A tryptophan lies on the β-sheet face of the iron-sulfur cluster assembly protein CyaY from Candidatus Kinetoplastibacterium, offering its broad indole ring to a partner. CyaY is the target here, and the partner is a helical minibinder of 89 residues.

Target sequence: MKDSDFSILIDKLLEDVEDKINDLFSSEVDTAKSGNVLSIKFDNGCNMVINSQNSIQELWFAVSNMGGFHYKYDNGRWIDNRNGLNFSELLSKCCSDIIGRKVILDF

Starting binder: MLERIKELIEEAGKLLEEGGIKNLDKHGLPLILNYFYSLKGAESEEELKRIIRSFVENLDDEAKEAFISLFPEDKREEIKKLIEEIKNQ

Predicted structure:
């Protein structure tokens, strides 16, 4: 993928994630986006950081109580380097656990 | 090497919980935490090497120092040395 195409993809992704998270959690979440880094702070103390690693074209997702996860974009999905849950699946699981009901996010 | 890094990460994690990193809007802190949690979750020497190479290549000196400061003062030289060793592999 061209570096410019990757940057556009990441910028769109982080904006969409931020919008969805704020829609779901409203005043129970505080988000901040700066460049290619999105931080998400939940009232319950859970912290998430989502950023790109542009030189290797990866998406990195850290969750304070789970660790860090790294993805490559493949055929419309962010695929886990360890072949676990993709980005959308893990984010959906984390949000579901926090809100206490099933949430399905699709990025 | 992975085992020793994970021990140091565990110590730094206890300090984080006790001292409270409660604000992710501080300069560079979210990105530093992503590296910290990535190292915490690393399952192989190859993953460790990938994360450290990215740390060395993508963080400026201020961010690197901020990351090191997450560790107990008496462990900071050791973590720097481990990072340098892995970088050279």
């Amino acid at each position: 993928m061209k570096d410019s195409d990757f940057s556009i993809l990441i910028d769109k992704l982080l904006e969409d994630v931020e919008d969805k998270i704020n829609d779901l959690f409203s005043s129970e979440v505080d988000t901040a986006k700066s460049g290619n880094v999105l931080s998400i702070k939940f009232d319950n103390g859970c912290n998430m950081v989502i950023n790109s690693q542009n030189s290797i074209q990866e998406l990195w997702f850290a969750v304070s109580n789970m660790g860090g996860f790294h993805y490559k974009y493949d055929n419309g999905r962010w695929i886990d380097n360890r072949n676990g849950l993709n980005f959308s699946e893990l984010l959906s699981k984390c949000c579901s656990d926090i809100i206490g009901r099933k949430v399905i996010l699709d990025f | 090497m992975l085992e020793r890094i994970k021990e140091l990460i565990e110590e730094a994690g206890k300090l984080l919980e006790e001292g409270g990193i409660k604000n992710l809007d501080k300069h560079g802190l979210p990105l530093i935490l992503n590296y910290f949690y990535s190292l915490k979750g690393a399952e192989s020497e190859e993953e460790l090497k990938r994360i450290i190479r990215s740390f060395v290549e993508n963080l400026d000196d201020e961010a690197k120092e901020a990351f090191i400061s997450l560790f107990p003062e008496d462990k900071r030289e050791e973590i720097k040395k481990l990072i340098e060793e892995i970088k050279n592999q």

The binder's second and third helices meet the sheet around this tryptophan, Trp60. The target also presents aliphatic Val49 and Ala62, polar Gln53 and His70, and charged Glu58 and Arg82. All structures and outcomes below are computed predictions about the interface, not measurements. Each step alters the parent, the best design up to that point.

## Step 1: Position 24

L24A appears to have no effect on predicted binding to the target. Leu24, in a binder loop, only grazes the target's Ser39 and Asn47, and alanine makes no lasting contact. There is probably little to lose by trimming it. The parent is retained.

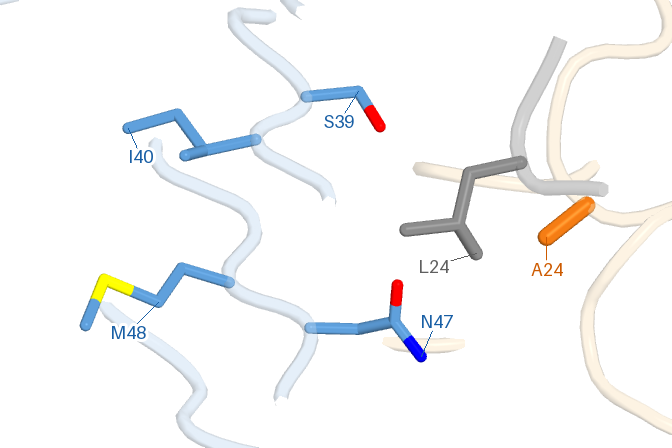
L24A near target Ser39 and Asn47, with the old side chain gray, the new one orange and target residues blue. These views use one predicted model apiece and draw its polar contacts as dashes; some don't hold up in repeat predictions, and the text doesn't count them.

## Step 2: Position 31

Computed binding strength for the L31V variant seems level with the parent. Leu31 of helix 2 rests against the target's Asn51, whereas the shorter valine merely brushes Val37, Val49 and Asn51. Close packing here seems to count for little, and leucine stays.

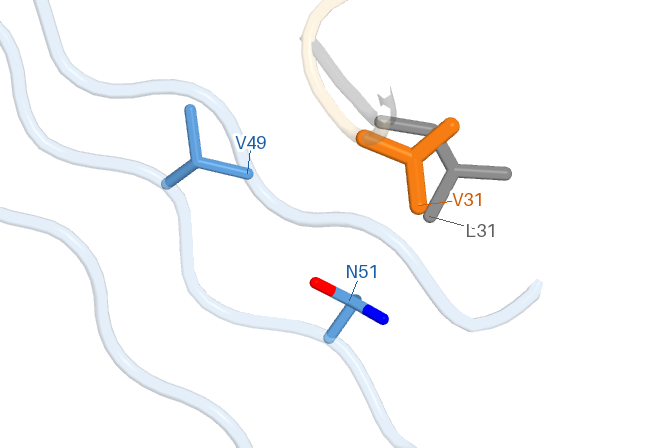
L31V beside target Val49 and Asn51.

## Step 3: Position 37

The predicted outcome of Y37N is a large loss of binding. Tyr37 of helix 2 lies against the target's Ala62, Ser64 and Gly67, and its backbone hydrogen-bonds to that of Gly68. With asparagine, the binder cannot be placed reliably. Asparagine offers the same backbone groups, so the likely deficit is the ring's broad packing surface. The change is discarded.

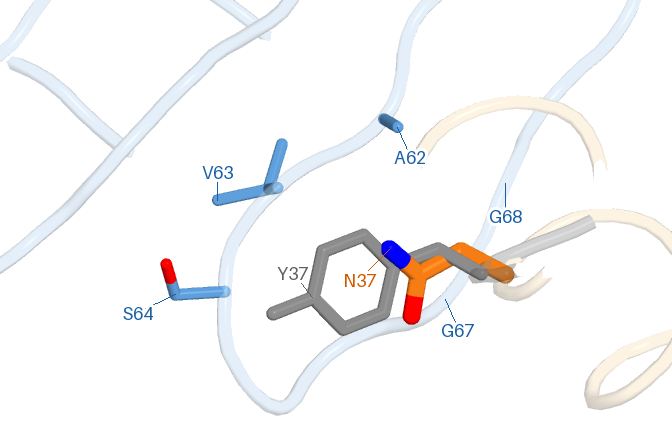
Y37N with target Ala62, Ser64, Gly67 and Gly68.

## Step 4: Positions 22 and 30

Should K22Y/P30V be made, recognition of the target is predicted to deteriorate. In the parent, loop residue Lys22 scarcely reaches the target's Lys41, while Pro30 of helix 2 sits on Ser39 and Val49. The variant has no dependable binding geometry. Proline's closer contact makes its loss the likelier cause, but the changes are not tested apart. Neither is kept.

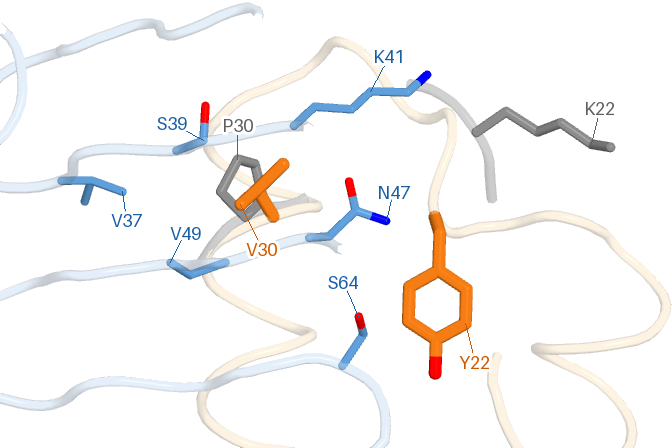
K22Y/P30V with target Ser39, Lys41 and Val49.

## Step 5: Position 34

N34M is expected to strengthen the complex with the target. Asn34 of helix 2 contacts the target's Val49, Trp60 and Ala62, and hydrogen-bonds to Asn51 and to the backbone of Val49 and Trp60. Methionine gives up these bonds, keeps the packing and extends it to Phe61.

Elsewhere, binder Leu31 and Ile51 lose contact with target Asn51 and Trp60, respectively, and binder Tyr35 loses its hydrogen bond to Gln53. A flexible, nonpolar side chain presumably suits this hydrophobic patch well enough to outweigh the losses, being cheaper to strip of water than an amide. The variant becomes the parent.

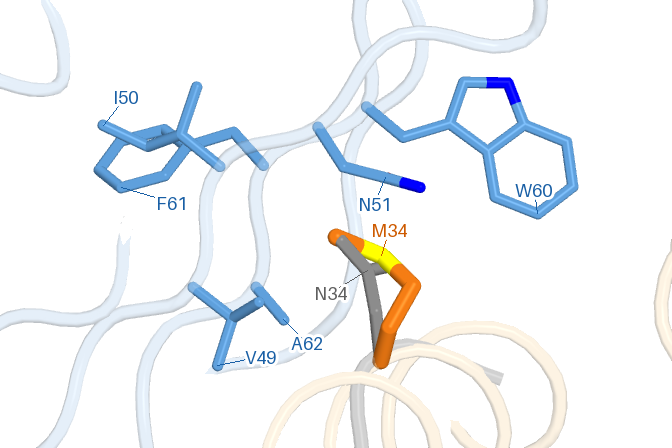
N34M among target Val49, Asn51, Trp60, Phe61 and Ala62.

## Step 6: Position 42

A42S appears to leave modelled binding as it was. Alanine and serine alike only skim the target's Arg82 from this binder loop. A hydrogen bond from binder Asn58 to target Gln53 shows up in the variant without evident benefit, and Ala42 remains.

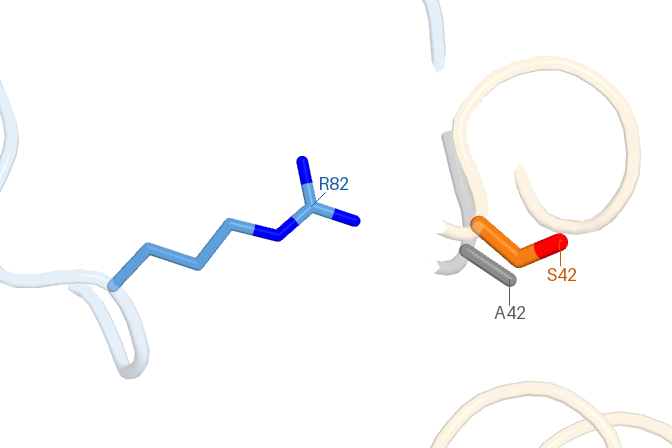
A42S next to target Arg82.

## Step 7: Positions 34 and 43

Predicted binding strength for the M34K/E43Q variant is far lower than for the parent, and no trustworthy arrangement of the complex emerges. Lysine brings a charge to the target patch of Val49, Trp60, Phe61 and Ala62 that Met34 covers. Glutamine neutralizes binder loop residue Glu43, which forms a salt bridge with target Arg82. Either burying a charge or breaking an ion pair could be costly. Both changes are dropped.

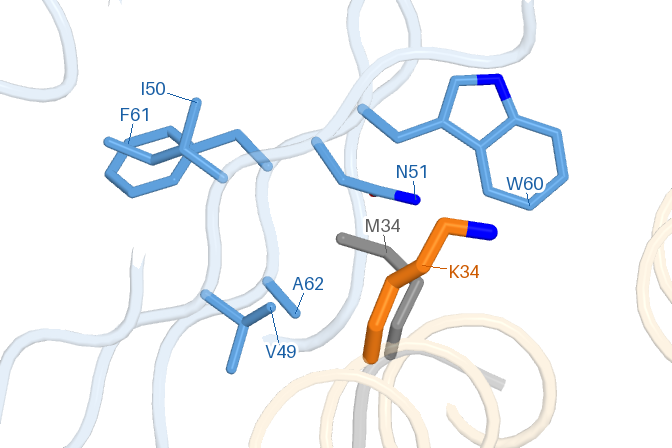
M34K with target Val49, Trp60, Phe61 and Ala62.

## Step 8: Position 50

The computed outcome of R50W is a loss of binding. Arg50 of helix 3 forms a salt bridge with the target's Glu58 and a hydrogen bond with His70. Tryptophan exchanges these for packing against Ile56, while binder Leu33 and Ile51 gain contact with target Asn47 and Trp60, respectively. The added packing apparently fails to repay the lost polar interactions, so the parent stands.

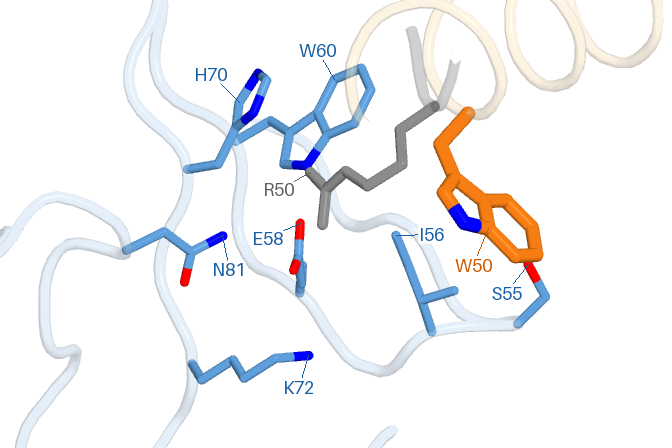
R50W near target Ile56, Glu58, Trp60 and His70.

## Step 9: Positions 43 and 50

Should E43I/R50Q be made, recognition is expected to deteriorate sharply. The changes remove the binder's charged partners for target Arg82 and Glu58, and the variant's placement becomes uncertain. Lost charge complementarity is a plausible explanation, though the share of each change is unknown. The pair is set aside.

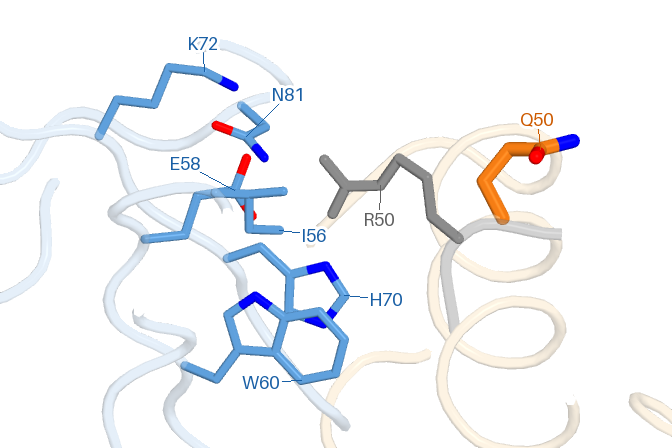
R50Q, with the variant laid onto the parent's pose, near target Glu58, Trp60 and His70.

## Step 10: Position 37

Y37T appears to impair predicted binding. In this parent, Tyr37 spans the target's Ala62, Val63, Ser64 and Gly67. Threonine keeps only Ala62 and Gly67, and the backbone hydrogen bond to Gly68 goes, although binder Ile51 regains target Trp60. As with asparagine, a small side chain seems unable to stand in for the ring. Tyrosine is retained.

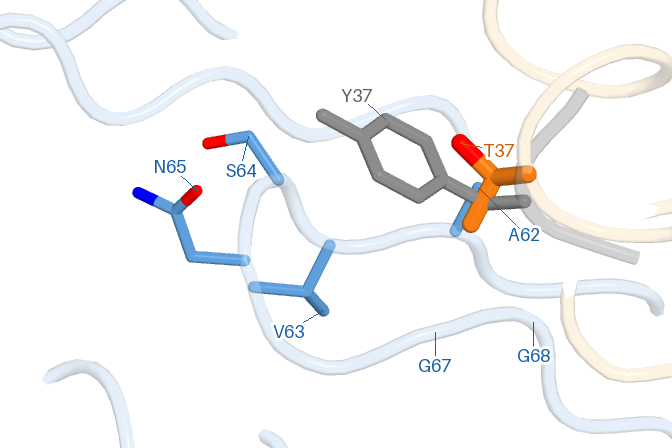
Y37T beside target Ala62, Val63, Ser64, Gly67 and Gly68.

## Step 11: Positions 5 and 38

I5V/S38F is expected to strengthen the complex. Position 5, in helix 1, has no persistent target contact with either side chain. In helix 2, Ser38 hydrogen-bonds to the target's His70, whereas phenylalanine lies across Trp60, Phe61, Ala62, Gly68, Phe69 and His70. Glycine and alanine leave room on a sheet's surface, and the ring plausibly fills it, although the change is not tested alone.

The neighbors adjust. Binder Leu31 and Met34 gain contact with target Asn51, and Tyr37 gains a hydrogen bond to target Asn47. Meanwhile binder Met34, Tyr35 and Tyr37 lose their packing against Phe61, Trp60 and Gly67, respectively. Both changes pass into the new parent.

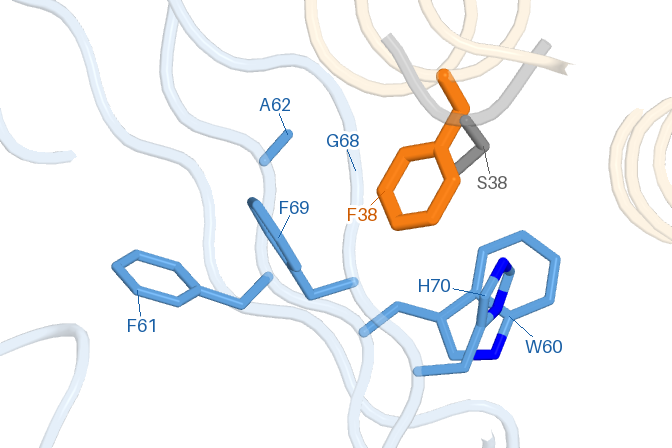
S38F among target Trp60, Phe61, Ala62, Gly68, Phe69 and His70.

## Step 12: Positions 38 and 43

F38S/E43P appears to impair computed binding severely, leaving no credible docking geometry. Serine removes the ring that covers the target between Trp60 and His70. Proline removes the charge paired with Arg82 and may also constrain the binder loop. Since earlier parents dock with Ser38, the reversion alone probably does not explain the whole loss. The parent is unchanged.

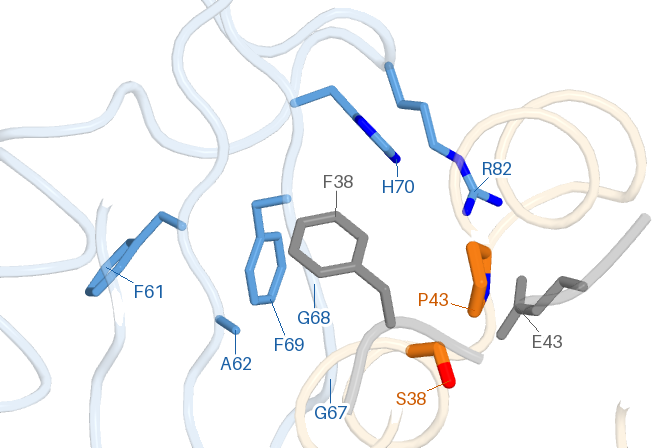
F38S/E43P, laid onto the parent's pose, with target Ala62, Gly68, His70 and Arg82.

## Step 13: Positions 38 and 57

Modelled binding strength for the F38L/E57L variant seems far lower than for the parent. Of the target surface under Phe38, leucine reaches only Trp60 and Gly68. In helix 3, Glu57 hydrogen-bonds to target Ser55, while Leu57 finds no stable partner. The binder also shifts, losing Leu31's contact with target Asn51 and Tyr37's hydrogen bond to Asn47. Hydrophobicity alone may be insufficient at position 38, but the second change clouds that reading. Neither is adopted.

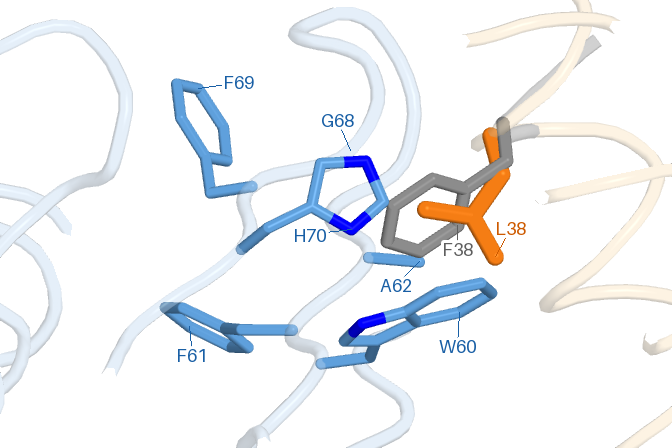
F38L with target Trp60, Ala62, Gly68 and His70.

## Step 14: Positions 27, 50 and 61

The predicted outcome of H27P/R50K/D61E is a gain in binding. Binder Lys50 preserves arginine's salt bridge to target Glu58 and also leans on Trp60 and His70. In a binder loop, proline gives up His27's glancing contact with target Ser34, and position 61 in helix 4 has no sustained contact before or after. Binder Leu31 loses contact with target Val37.

Lysine's combination of charge and aliphatic packing offers the most visible explanation, but the other changes could act through the binder's conformation. All three are carried forward.

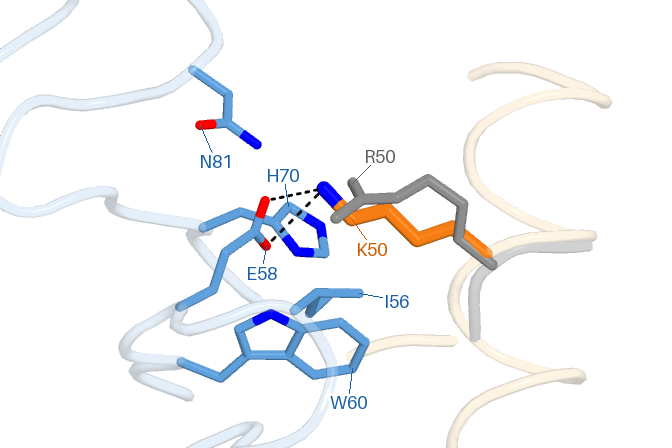
R50K beside target Glu58, Trp60 and His70.

## Step 15: Positions 35, 43 and 58

Should Y35S/E43Y/N58S be made, recognition is predicted to deteriorate greatly. In the parent, Tyr35 of helix 2 lightly contacts target Gln53 and Trp60, Glu43 pairs with Arg82, and Asn58 of helix 3 hydrogen-bonds to Gln53. The variant cannot be positioned with any assurance. The missing salt bridge is again a suspect, though any of the changes may contribute. None is kept.

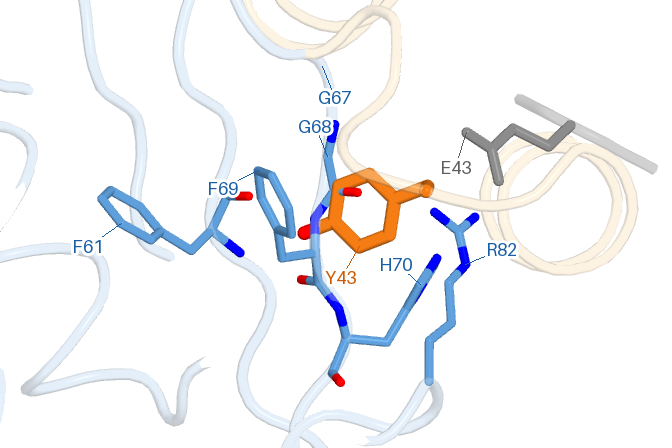
E43Y, with the variant laid onto the parent's pose, near target Phe69, His70 and Arg82.

## Step 16: Positions 36, 59 and 86

F36L/L59F/I86V is expected to weaken the complex greatly. These binder positions, in helix 2, a loop and helix 5, make no regular target contact in either form. Yet binder Tyr37 loses its hydrogen bond and packing with target Asn47, and Lys50 parts from His70, while Met34 and Tyr37 gain target Ala62 and Gly67, respectively. These shifts do not readily explain so large an effect; disturbed packing within the binder is one possibility. The parent stays.

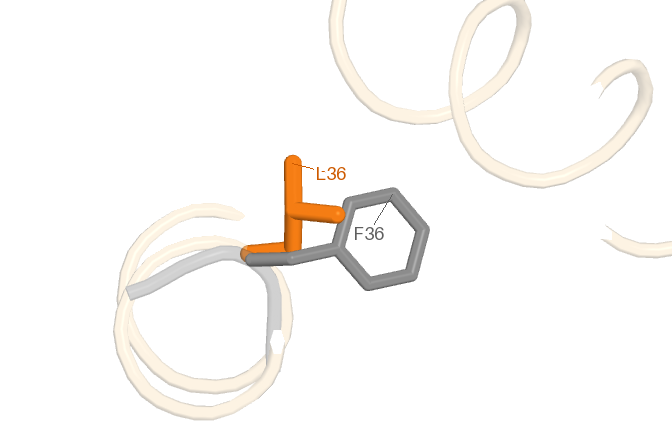
F36L, with no target residue close enough to be drawn.

## Step 17: Position 10

E10D appears to have no effect on predicted binding. The change shortens a helix 1 side chain while conserving its charge, and neither form engages the target steadily. Glu10 is retained.

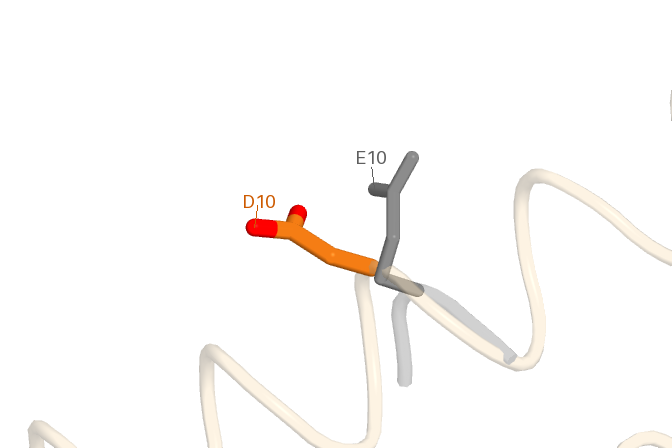
E10D, with no target residue near enough to be shown.

## The resulting design

The best design is the parent established in step 14. It carries I5V/H27P/N34M/S38F/R50K/D61E, has a confidently modelled interface, and is predicted to bind far better than the starting binder.

Final binder: MLERVKELIEEAGKLLEEGGIKNLDKPGLPLILMYFYFLKGAESEEELKKIIRSFVENLDEEAKEAFISLFPEDKREEIKKLIEEIKNQ

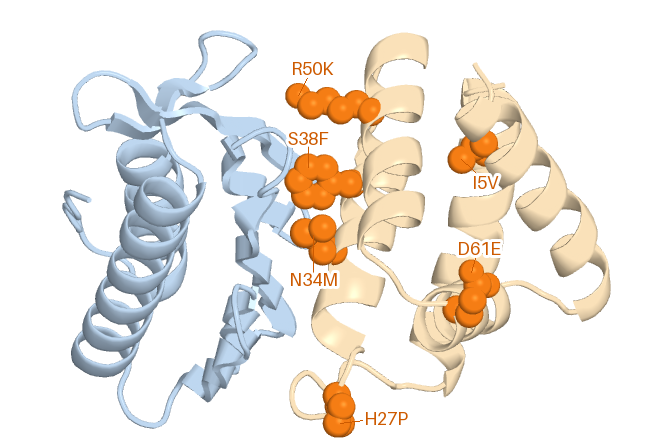
The whole final complex, with the target pale blue, the binder pale orange and side chains that differ from the start as orange spheres.

The predictions favor a nonpolar center on binder helix 2: methionine at 34 over target Val49 and Trp60, tyrosine at 37 against Asn47, Ala62 and Ser64, and phenylalanine at 38 between Trp60 and His70. Single changes support the first two choices. The third, like keeping binder Pro30 on target Ser39 and Val49, rests on combined changes.

Around this center they favor complementary charges: a cation at binder position 50 for target Glu58, lysine in the best design, and acidic residues at 43 and 47 for Arg82. Every variant lacking Glu43 fares much worse, though always alongside other changes, and Glu47 is untested. Binder Ser54 and Asn58 add hydrogen bonds to target Gln53, as Glu57 does to Ser55.

The modest changes tried at binder positions 10, 24, 31 and 42 make little predicted difference. The things to avoid appear to be shrinking the aromatic side chains at 37 and 38, placing a charge at 34, removing the salt bridges, and changing several hydrophobic residues behind the interface at once.